Side-chain edits in a minibinder against a VOC family protein

The target was a VOC family protein from Eubacteriales, possibly a single domain of it.

Target sequence: MKFLWTTLHVKNLEESITFYSRIISLQVVNRFKAGKGVEIAFMGNGVEGETLVELLEDENHDNVSFGGAVSIGFSITSVEDMMKSLEERNIKIYGGPFETPDALFFFIKDPSGFTVQLFQYK

Starting minibinder sequence: GLSPTDYAKDFIRQQPDIPDDPPHKFALRFALTGLAKAYQEKSDPETIEEHIKSFKKIAKTFGLDGEETIKKAKEYFSQ

Backbone model:
Amino acid sequence: MKFLWTTLHVKNLEESITFYSRIISLQVVNRFKAGKGVEIAFMGNGVEGETLVELLEDENHDNVSFGGAVSIGFSITSVEDMMKSLEERNIKIYGGPFETPDALFFFIKDPSGFTVQLFQYK
Amino acid sequence: GLSPTDYAKDFIRQQPDIPDDPPHKFALRFALTGLAKAYQEKSDPETIEEHIKSFKKIAKTFGLDGEETIKKAKEYFSQ
Repeated sequence: MKFLWTTLHVKNLEESITFYSRIISLQVVNRFKAGKGVEIAFMGNGVEGETLVELLEDENHDNVSFGGAVSIGFSITSVEDMMKSLEERNIKIYGGPFETPDALFFFIKDPSGFTVQLFQYK
Repeated sequence: GLSPTDYAKDFIRQQPDIPDDPPHKFALRFALTGLAKAYQEKSDPETIEEHIKSFKKIAKTFGLDGEETIKKAKEYFSQ
């Protein structure tokens, strides 16, 4: 078996695409309307044929909740630079920053309230 | 015996007032696991002190003392 993607049901597809594109630096791999008020965007990291996150908006189901026990993580090169960029965009830090001898990391919320961890190995 | 990861999980389970969300649970577990591994691997004293400082800082952020946990980790993993 191979990992394919994580699916997120989102509140607003355009806001989520913007977030995962500009903040997380993913790319739209494919985007289409699936009918009955459903629109889907597949977000990848630039490797051909690979998707990391599938974003799904359903106009008929806008009450989205992920619960508190789940998150996804992305590696970053600099916690300091990322936090400065987020401040300029008025994106609040949900938790952190935290530092150990091995890593720096912190947590944010995506536009739908899903927890994203940003992690720098030292 | 417990692994460093299991030791850290047990510590967190004993803290009923800590919110059940990734920032609170992950940060404490990650820091304590790192400290326990440093003792188990017999890392140099400077490295161990850096792990102690980071765990204390994170524990203090969540209103925890952490000193007894550090002492027990040293006893358990240093053999």

All structures and effects on binding described here were computed predictions, not measurements.

Round 1. For the binder in complex with the target, p.Tyr7Phe was predicted to be a roughly affinity-neutral change. The edit removed a hydroxyl from helix 1 of the binder, where neither ring made steady contact with the target. Small shifts elsewhere, including a hydrogen bond from binder Asp21 to target Tyr94, brought no net benefit. The starting design remained the template, the best design so far and the basis for further edits.

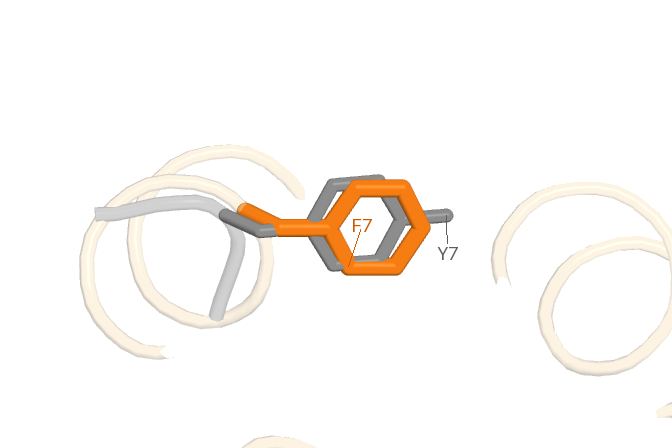
Close-up of p.Tyr7Phe, with the old side chain in gray and the new one in orange; target residues, blue in these close-ups, are too distant to be drawn here. Throughout, dashed lines are the polar contacts of just the one model drawn; a bond that most other predictions lack is treated as absent in the text.

Round 2. The p.Phe26Arg/p.Phe30Tyr variant showed greatly reduced predicted binding and was discarded. In helix 2 of the template, Phe26 lay against target Phe105, Phe107, Gln117 and Phe119, while Phe30 met target Thr100, Ala103, Phe105 and Phe119. The variant could not be placed reliably on the target. Bringing a charge and a hydroxyl onto this largely nonpolar face was probably costly, although the two effects could not be separated.

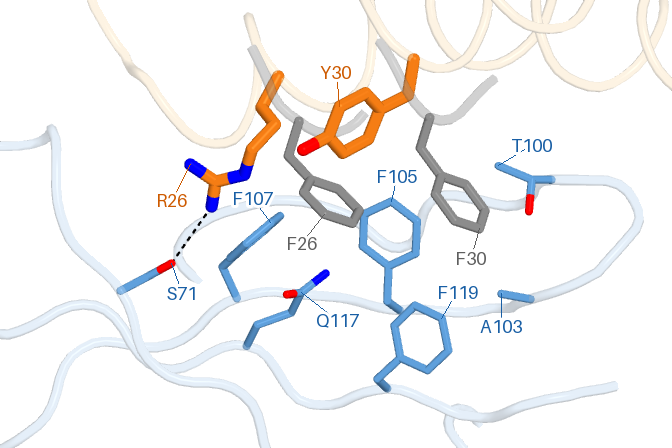
Close-up of p.Phe26Arg/p.Phe30Tyr with target Thr100, Phe105, Phe107, Gln117 and Phe119.

Round 3. With p.Pro23Val, predicted binding came out about equal to that of the template, which was retained. Pro23, in binder helix 2, had touched target Tyr94, Gly95, Phe98 and Phe107, whereas valine kept only Phe107. This suggested that some of the proline's contacts were dispensable.

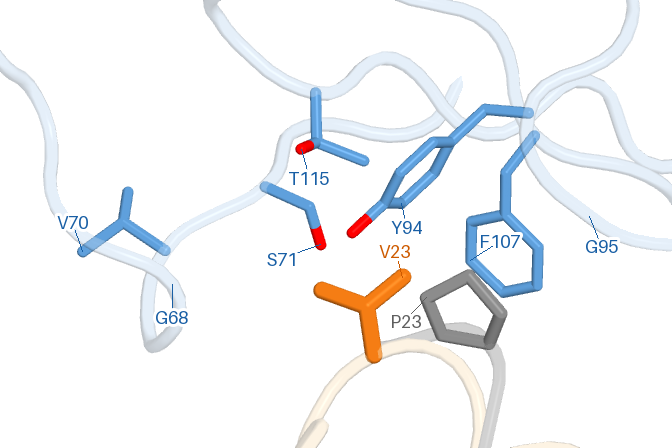
Close-up of p.Pro23Val with target Tyr94, Gly95, Phe107 and Thr115.

Round 4. In the modelled complex, p.Ser54Ala was an affinity-enhancing change, and the variant became the template. Ser54, in binder helix 3, had only grazed target Glu99, Thr100 and Pro101. Alanine settled against Thr100, and binder Phe30 gained contact with target Asp102. Alanine favors helices and has no hydroxyl needing a partner, which may have allowed a closer fit.

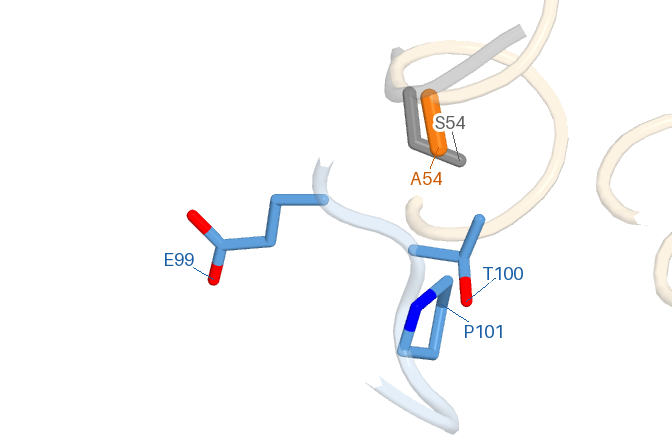
Close-up of p.Ser54Ala with target Glu99, Thr100 and Pro101.

Round 5. The p.Phe30Leu/p.Gly34Ala variant showed much weaker predicted binding than the template and was dropped. Binder Phe30 had spanned the target surface from Thr100 to Phe119, and Gly34, a helical turn along, had just brushed target Asp102. No dependable binding arrangement emerged for the variant. Losing the ring or adding a methyl near the target loop could each have contributed.

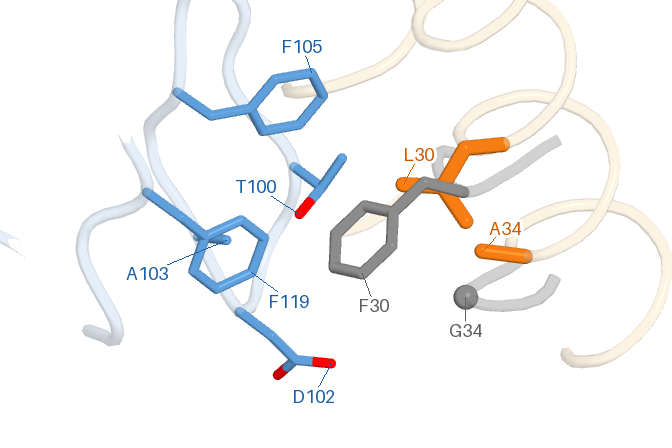
Close-up of p.Phe30Leu/p.Gly34Ala with target Thr100, Asp102, Ala103, Phe105 and Phe119.

Round 6. With p.Phe30Leu alone, predicted binding came out far weaker, so the template stayed. Leucine still reached target Thr100 and Phe105 but lost Asp102, Ala103 and Phe119. Binder Phe26 also lost target Phe107, and binder Ala54 lost Thr100. The leucine was therefore sufficient for a large drop without the edit at position 34, apparently because nonpolar character could not make up for a shorter reach.

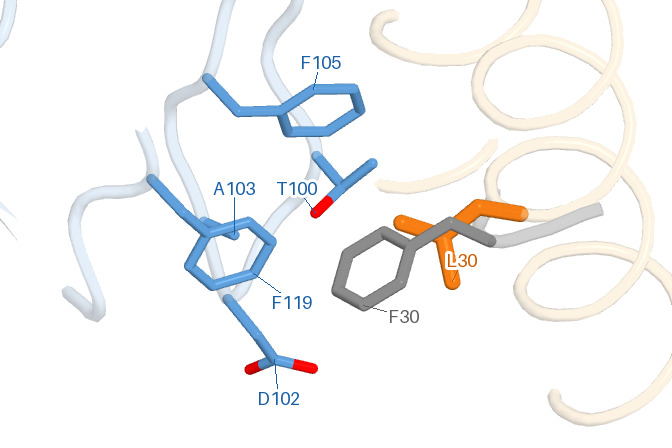
Close-up of p.Phe30Leu with target Thr100, Asp102, Ala103, Phe105 and Phe119.

Round 7. For the binder in complex with the target, p.Phe30Gln was predicted to be a strongly affinity-reducing change and was not kept. A flexible amide replaced the ring that had rested against target Phe105 and Phe119, and the binder's position became uncertain. Glutamine presumably offered too little nonpolar surface and no compensating interaction.

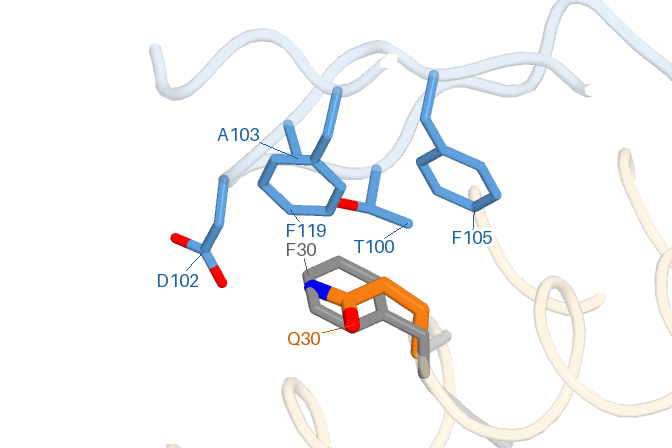
Close-up of p.Phe30Gln with target Thr100, Asp102, Ala103, Phe105 and Phe119.

Round 8. The p.Asp20Gly/p.Phe30Lys variant showed essentially unchanged predicted binding and did not replace the template. Binder Lys30 lost target Ala103 but kept Thr100, Phe105 and Phe119, and formed a salt bridge with target Asp102. Its hydrocarbon stem may have stood in for the ring while its charged tip found a partner. In the binder's loop, Gly20 gave up the aspartate's faint contact with target Gly68. Because the edits came together, lysine alone was not shown to equal phenylalanine.

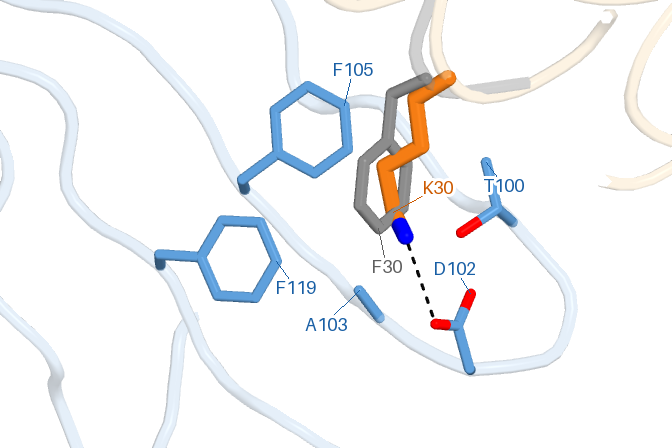
Close-up of p.Phe30Lys with target Thr100, Asp102, Ala103, Phe105 and Phe119.

Round 9. With p.Tyr7Phe/p.Ala27Pro, predicted binding came out stronger, and both edits entered the template. Binder Phe7 again made no steady target contact. In helix 2, Pro27 kept the alanine's contacts with target Phe98 and Phe105 and added Phe107, while binder Pro22 gained target Val70. Proline's compact ring can sit well against aromatic faces. Since p.Tyr7Phe had been neutral in round 1, proline was the likelier cause, though it was not tested alone.

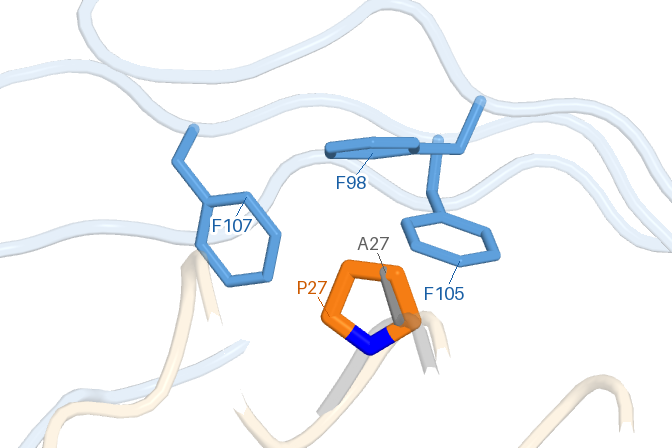
Close-up of p.Ala27Pro with target Phe98, Phe105 and Phe107.

Round 10. In the modelled complex, p.Phe30Met sharply reduced affinity, and the template kept its phenylalanine. The contacts running from target Thr100 to Phe119 gave way to an arrangement too uncertain to interpret. Methionine is long and nonpolar, but it lacks both a flat ring and a charge to pair with target Asp102, which might explain the loss.

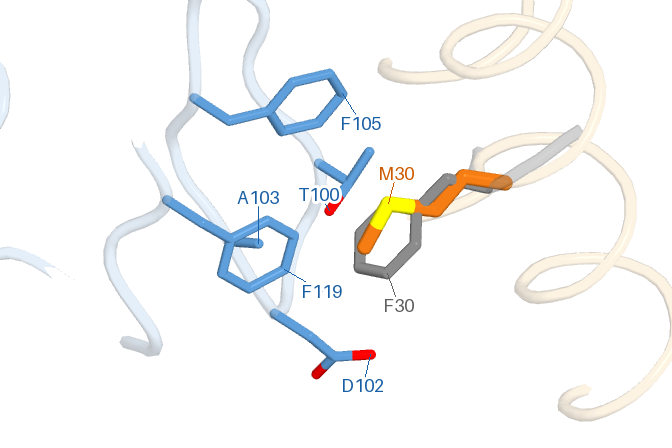
Close-up of p.Phe30Met with target Thr100, Asp102, Ala103, Phe105 and Phe119.

Round 11. The p.Phe26Glu/p.Thr61Ser variant showed reduced predicted binding and was set aside. Binder Glu26 only skimmed target Phe107, losing the ring's contacts with Phe105, Gln117 and Phe119. In binder helix 3, Ser61 lost the threonine's marginal contact with target Phe98. A carboxylate is poorly suited to an aromatic patch, making position 26 the more plausible source of the decline, although neither edit was isolated.

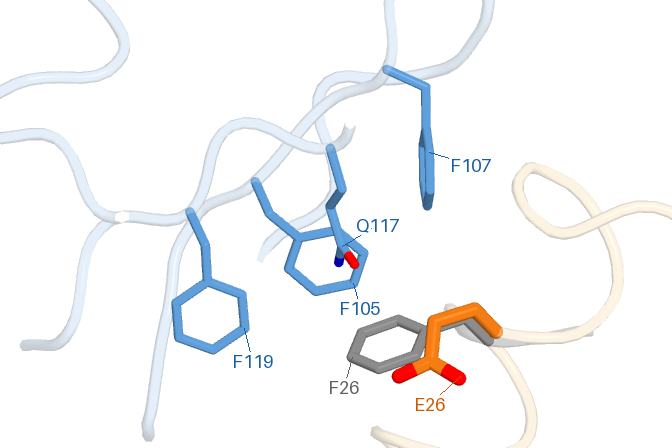
Close-up of p.Phe26Glu with target Phe105, Phe107, Gln117 and Phe119.

Round 12. With p.Phe26Asn/p.Phe30Val, predicted binding came out far weaker than for the template, and neither edit was kept. Binder Asn26 touched target Phe107 and hydrogen-bonded to Gln117, while binder Val30 retained only target Phe105. Neither reached target Phe119. The new polar contact apparently could not offset the removal of both large rings.

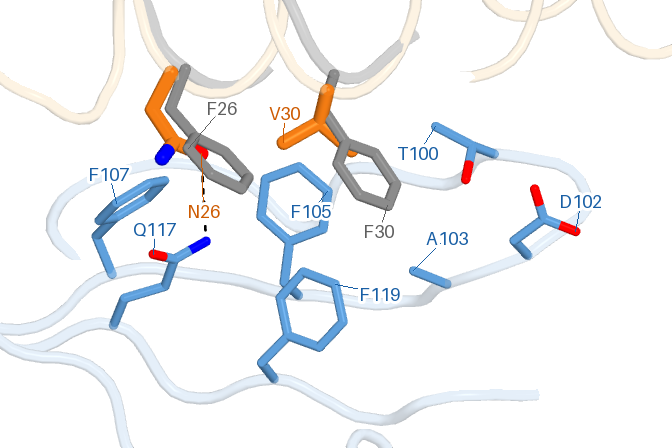
Close-up of p.Phe26Asn/p.Phe30Val with target Thr100, Phe105, Phe107, Gln117 and Phe119.

Round 13. For the binder in complex with the target, p.Pro23Ala was predicted to enhance affinity, and it was carried forward. Binder Ala23 kept the proline's contacts with target Tyr94 and Phe107 but released Thr115. Nearby, binder Asp21 left target Gly68 to lie against Tyr94 and hydrogen-bond with it. The smaller side chain may have let this loop settle in a way that valine, on an earlier template, had not. The same hydrogen bond had appeared in round 1 without a gain, so it was unlikely to be the whole explanation.

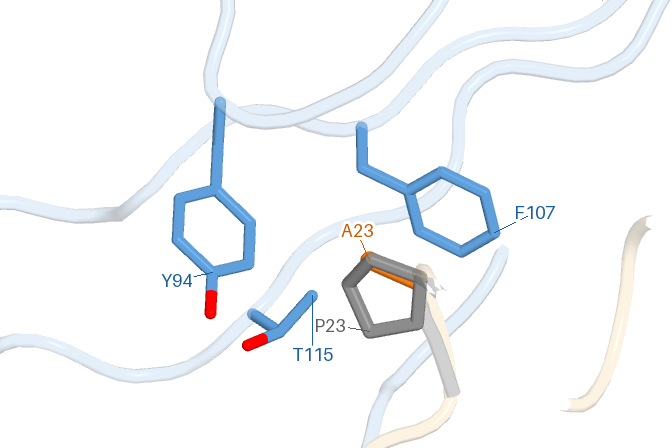
Close-up of p.Pro23Ala with target Tyr94, Phe107 and Thr115.

Round 14. The p.Phe26Gln variant showed a large fall in predicted binding and was rejected. Like asparagine before it, binder Gln26 touched target Phe107 and hydrogen-bonded to Gln117 but lost Phe105 and Phe119. This single edit isolated position 26 and suggested that covering the target's aromatic rings mattered more than pairing with its amide.

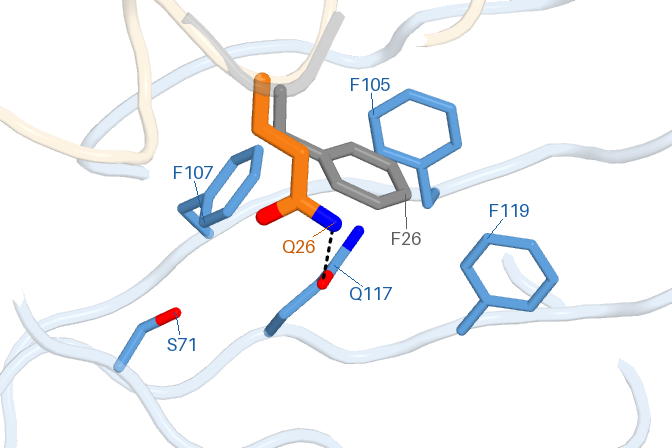
Close-up of p.Phe26Gln with target Phe105, Phe107, Gln117 and Phe119.

Round 15. With p.Pro27Val, predicted binding came out much weaker, leaving the template as it was. Binder Pro27 had nestled among target Phe98, Phe105 and Phe107, but the valine variant found no reliable placement. As both alanine and proline had been accommodated here, valine's branched shape may have crowded the site or altered the binder's helix.

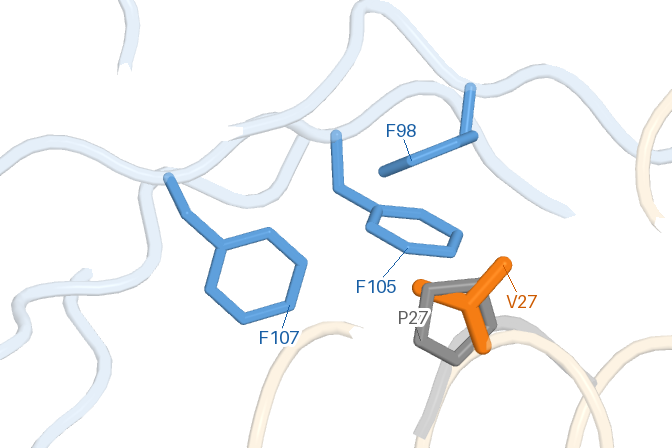
Close-up of p.Pro27Val with target Phe98, Phe105 and Phe107.

Round 16. In the modelled complex, p.Asp21Ala was an affinity-reducing change and was not adopted. Asp21, in the binder's loop, had both leaned on target Tyr94 and hydrogen-bonded to it. Alanine did neither and merely grazed target Gly68. This supported a useful role for a hydrogen-bond acceptor beside the tyrosine.

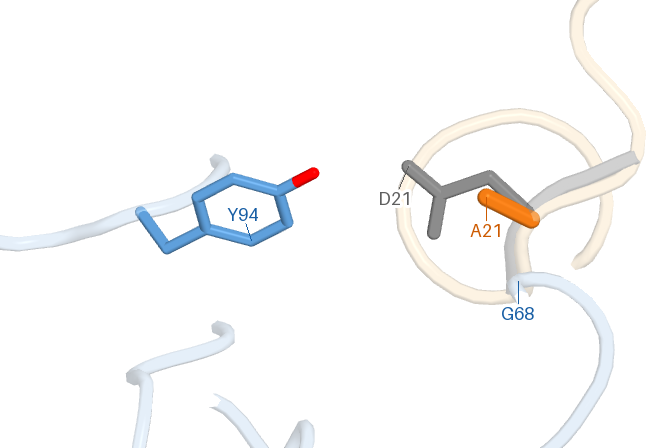
Close-up of p.Asp21Ala with target Gly68 and Tyr94.

Round 17. The p.Asp20Met/p.Phe62Tyr variant showed weaker predicted binding than the template and was discarded. Binder Met20 made firmer contact with target Ala69 than the aspartate had, and binder Asp21 gained a backbone hydrogen bond with target Gly68. In binder helix 3, however, Tyr62 lost the phenylalanine's contact with target Phe98. The added hydroxyl may have displaced the ring and outweighed the gains at the loop, but the edits were not tested separately.

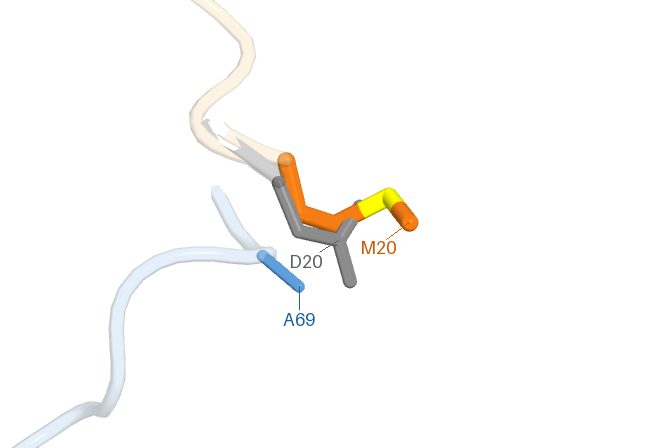
Close-up of p.Asp20Met with target Ala69.

Round 18. With p.Ala54Tyr, predicted binding came out far weaker, and the template kept its alanine. That residue had fitted against target Thr100, whereas the tyrosine variant could not be positioned with confidence. A bulky ring probably had too little room where binder helix 3 approached the target.

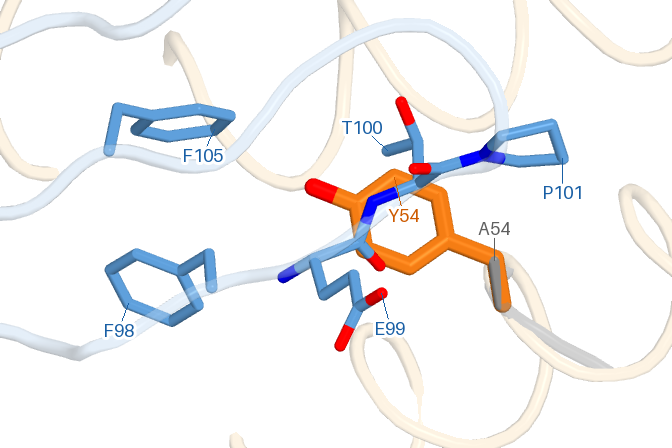
Close-up of p.Ala54Tyr, laid onto the earlier design's pose, with target Phe98, Glu99, Thr100, Pro101 and Phe105.

The best design overall was the template from round 13, carrying p.Tyr7Phe/p.Pro23Ala/p.Ala27Pro/p.Ser54Ala. It was predicted to bind far better than the starting design, with a confidently modelled interface.

Final minibinder sequence: GLSPTDFAKDFIRQQPDIPDDPAHKFPLRFALTGLAKAYQEKSDPETIEEHIKAFKKIAKTFGLDGEETIKKAKEYFSQ

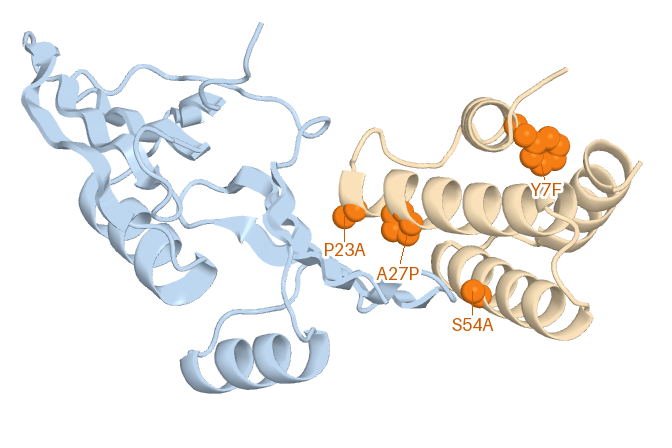
The whole final complex, with the target in pale blue, the binder in pale orange and the side chains that differ from the start as orange spheres.

The predictions favored a binder that covered the target's aromatic strand surface with large, flat side chains. Binder Phe26 and Phe30 carried the center of the interface, sharing target Phe105 and Phe119. Every polar replacement tried at position 26 came with a predicted loss, even when it hydrogen-bonded to target Gln117. At position 30, leucine, methionine and glutamine all fared poorly. Only lysine, paired with target Asp102 and accompanied by p.Asp20Gly, roughly matched the ring.

Around this core, the predictions favored compact side chains on the binder: alanine at 23 beside target Tyr94 and Phe107, proline at 27 among the target's phenylalanines, and alanine at 54 against target Thr100. At the edges, they favored keeping binder Asp21 as a partner for target Tyr94 and, less certainly, binder Phe62 against target Phe98. Binder Pro22, His51 and Ile58 also made contact but were never varied. The changes to avoid, by these predictions, were trading the central rings for amides or uncharged aliphatic side chains, placing valine at position 27, and adding bulk at position 54.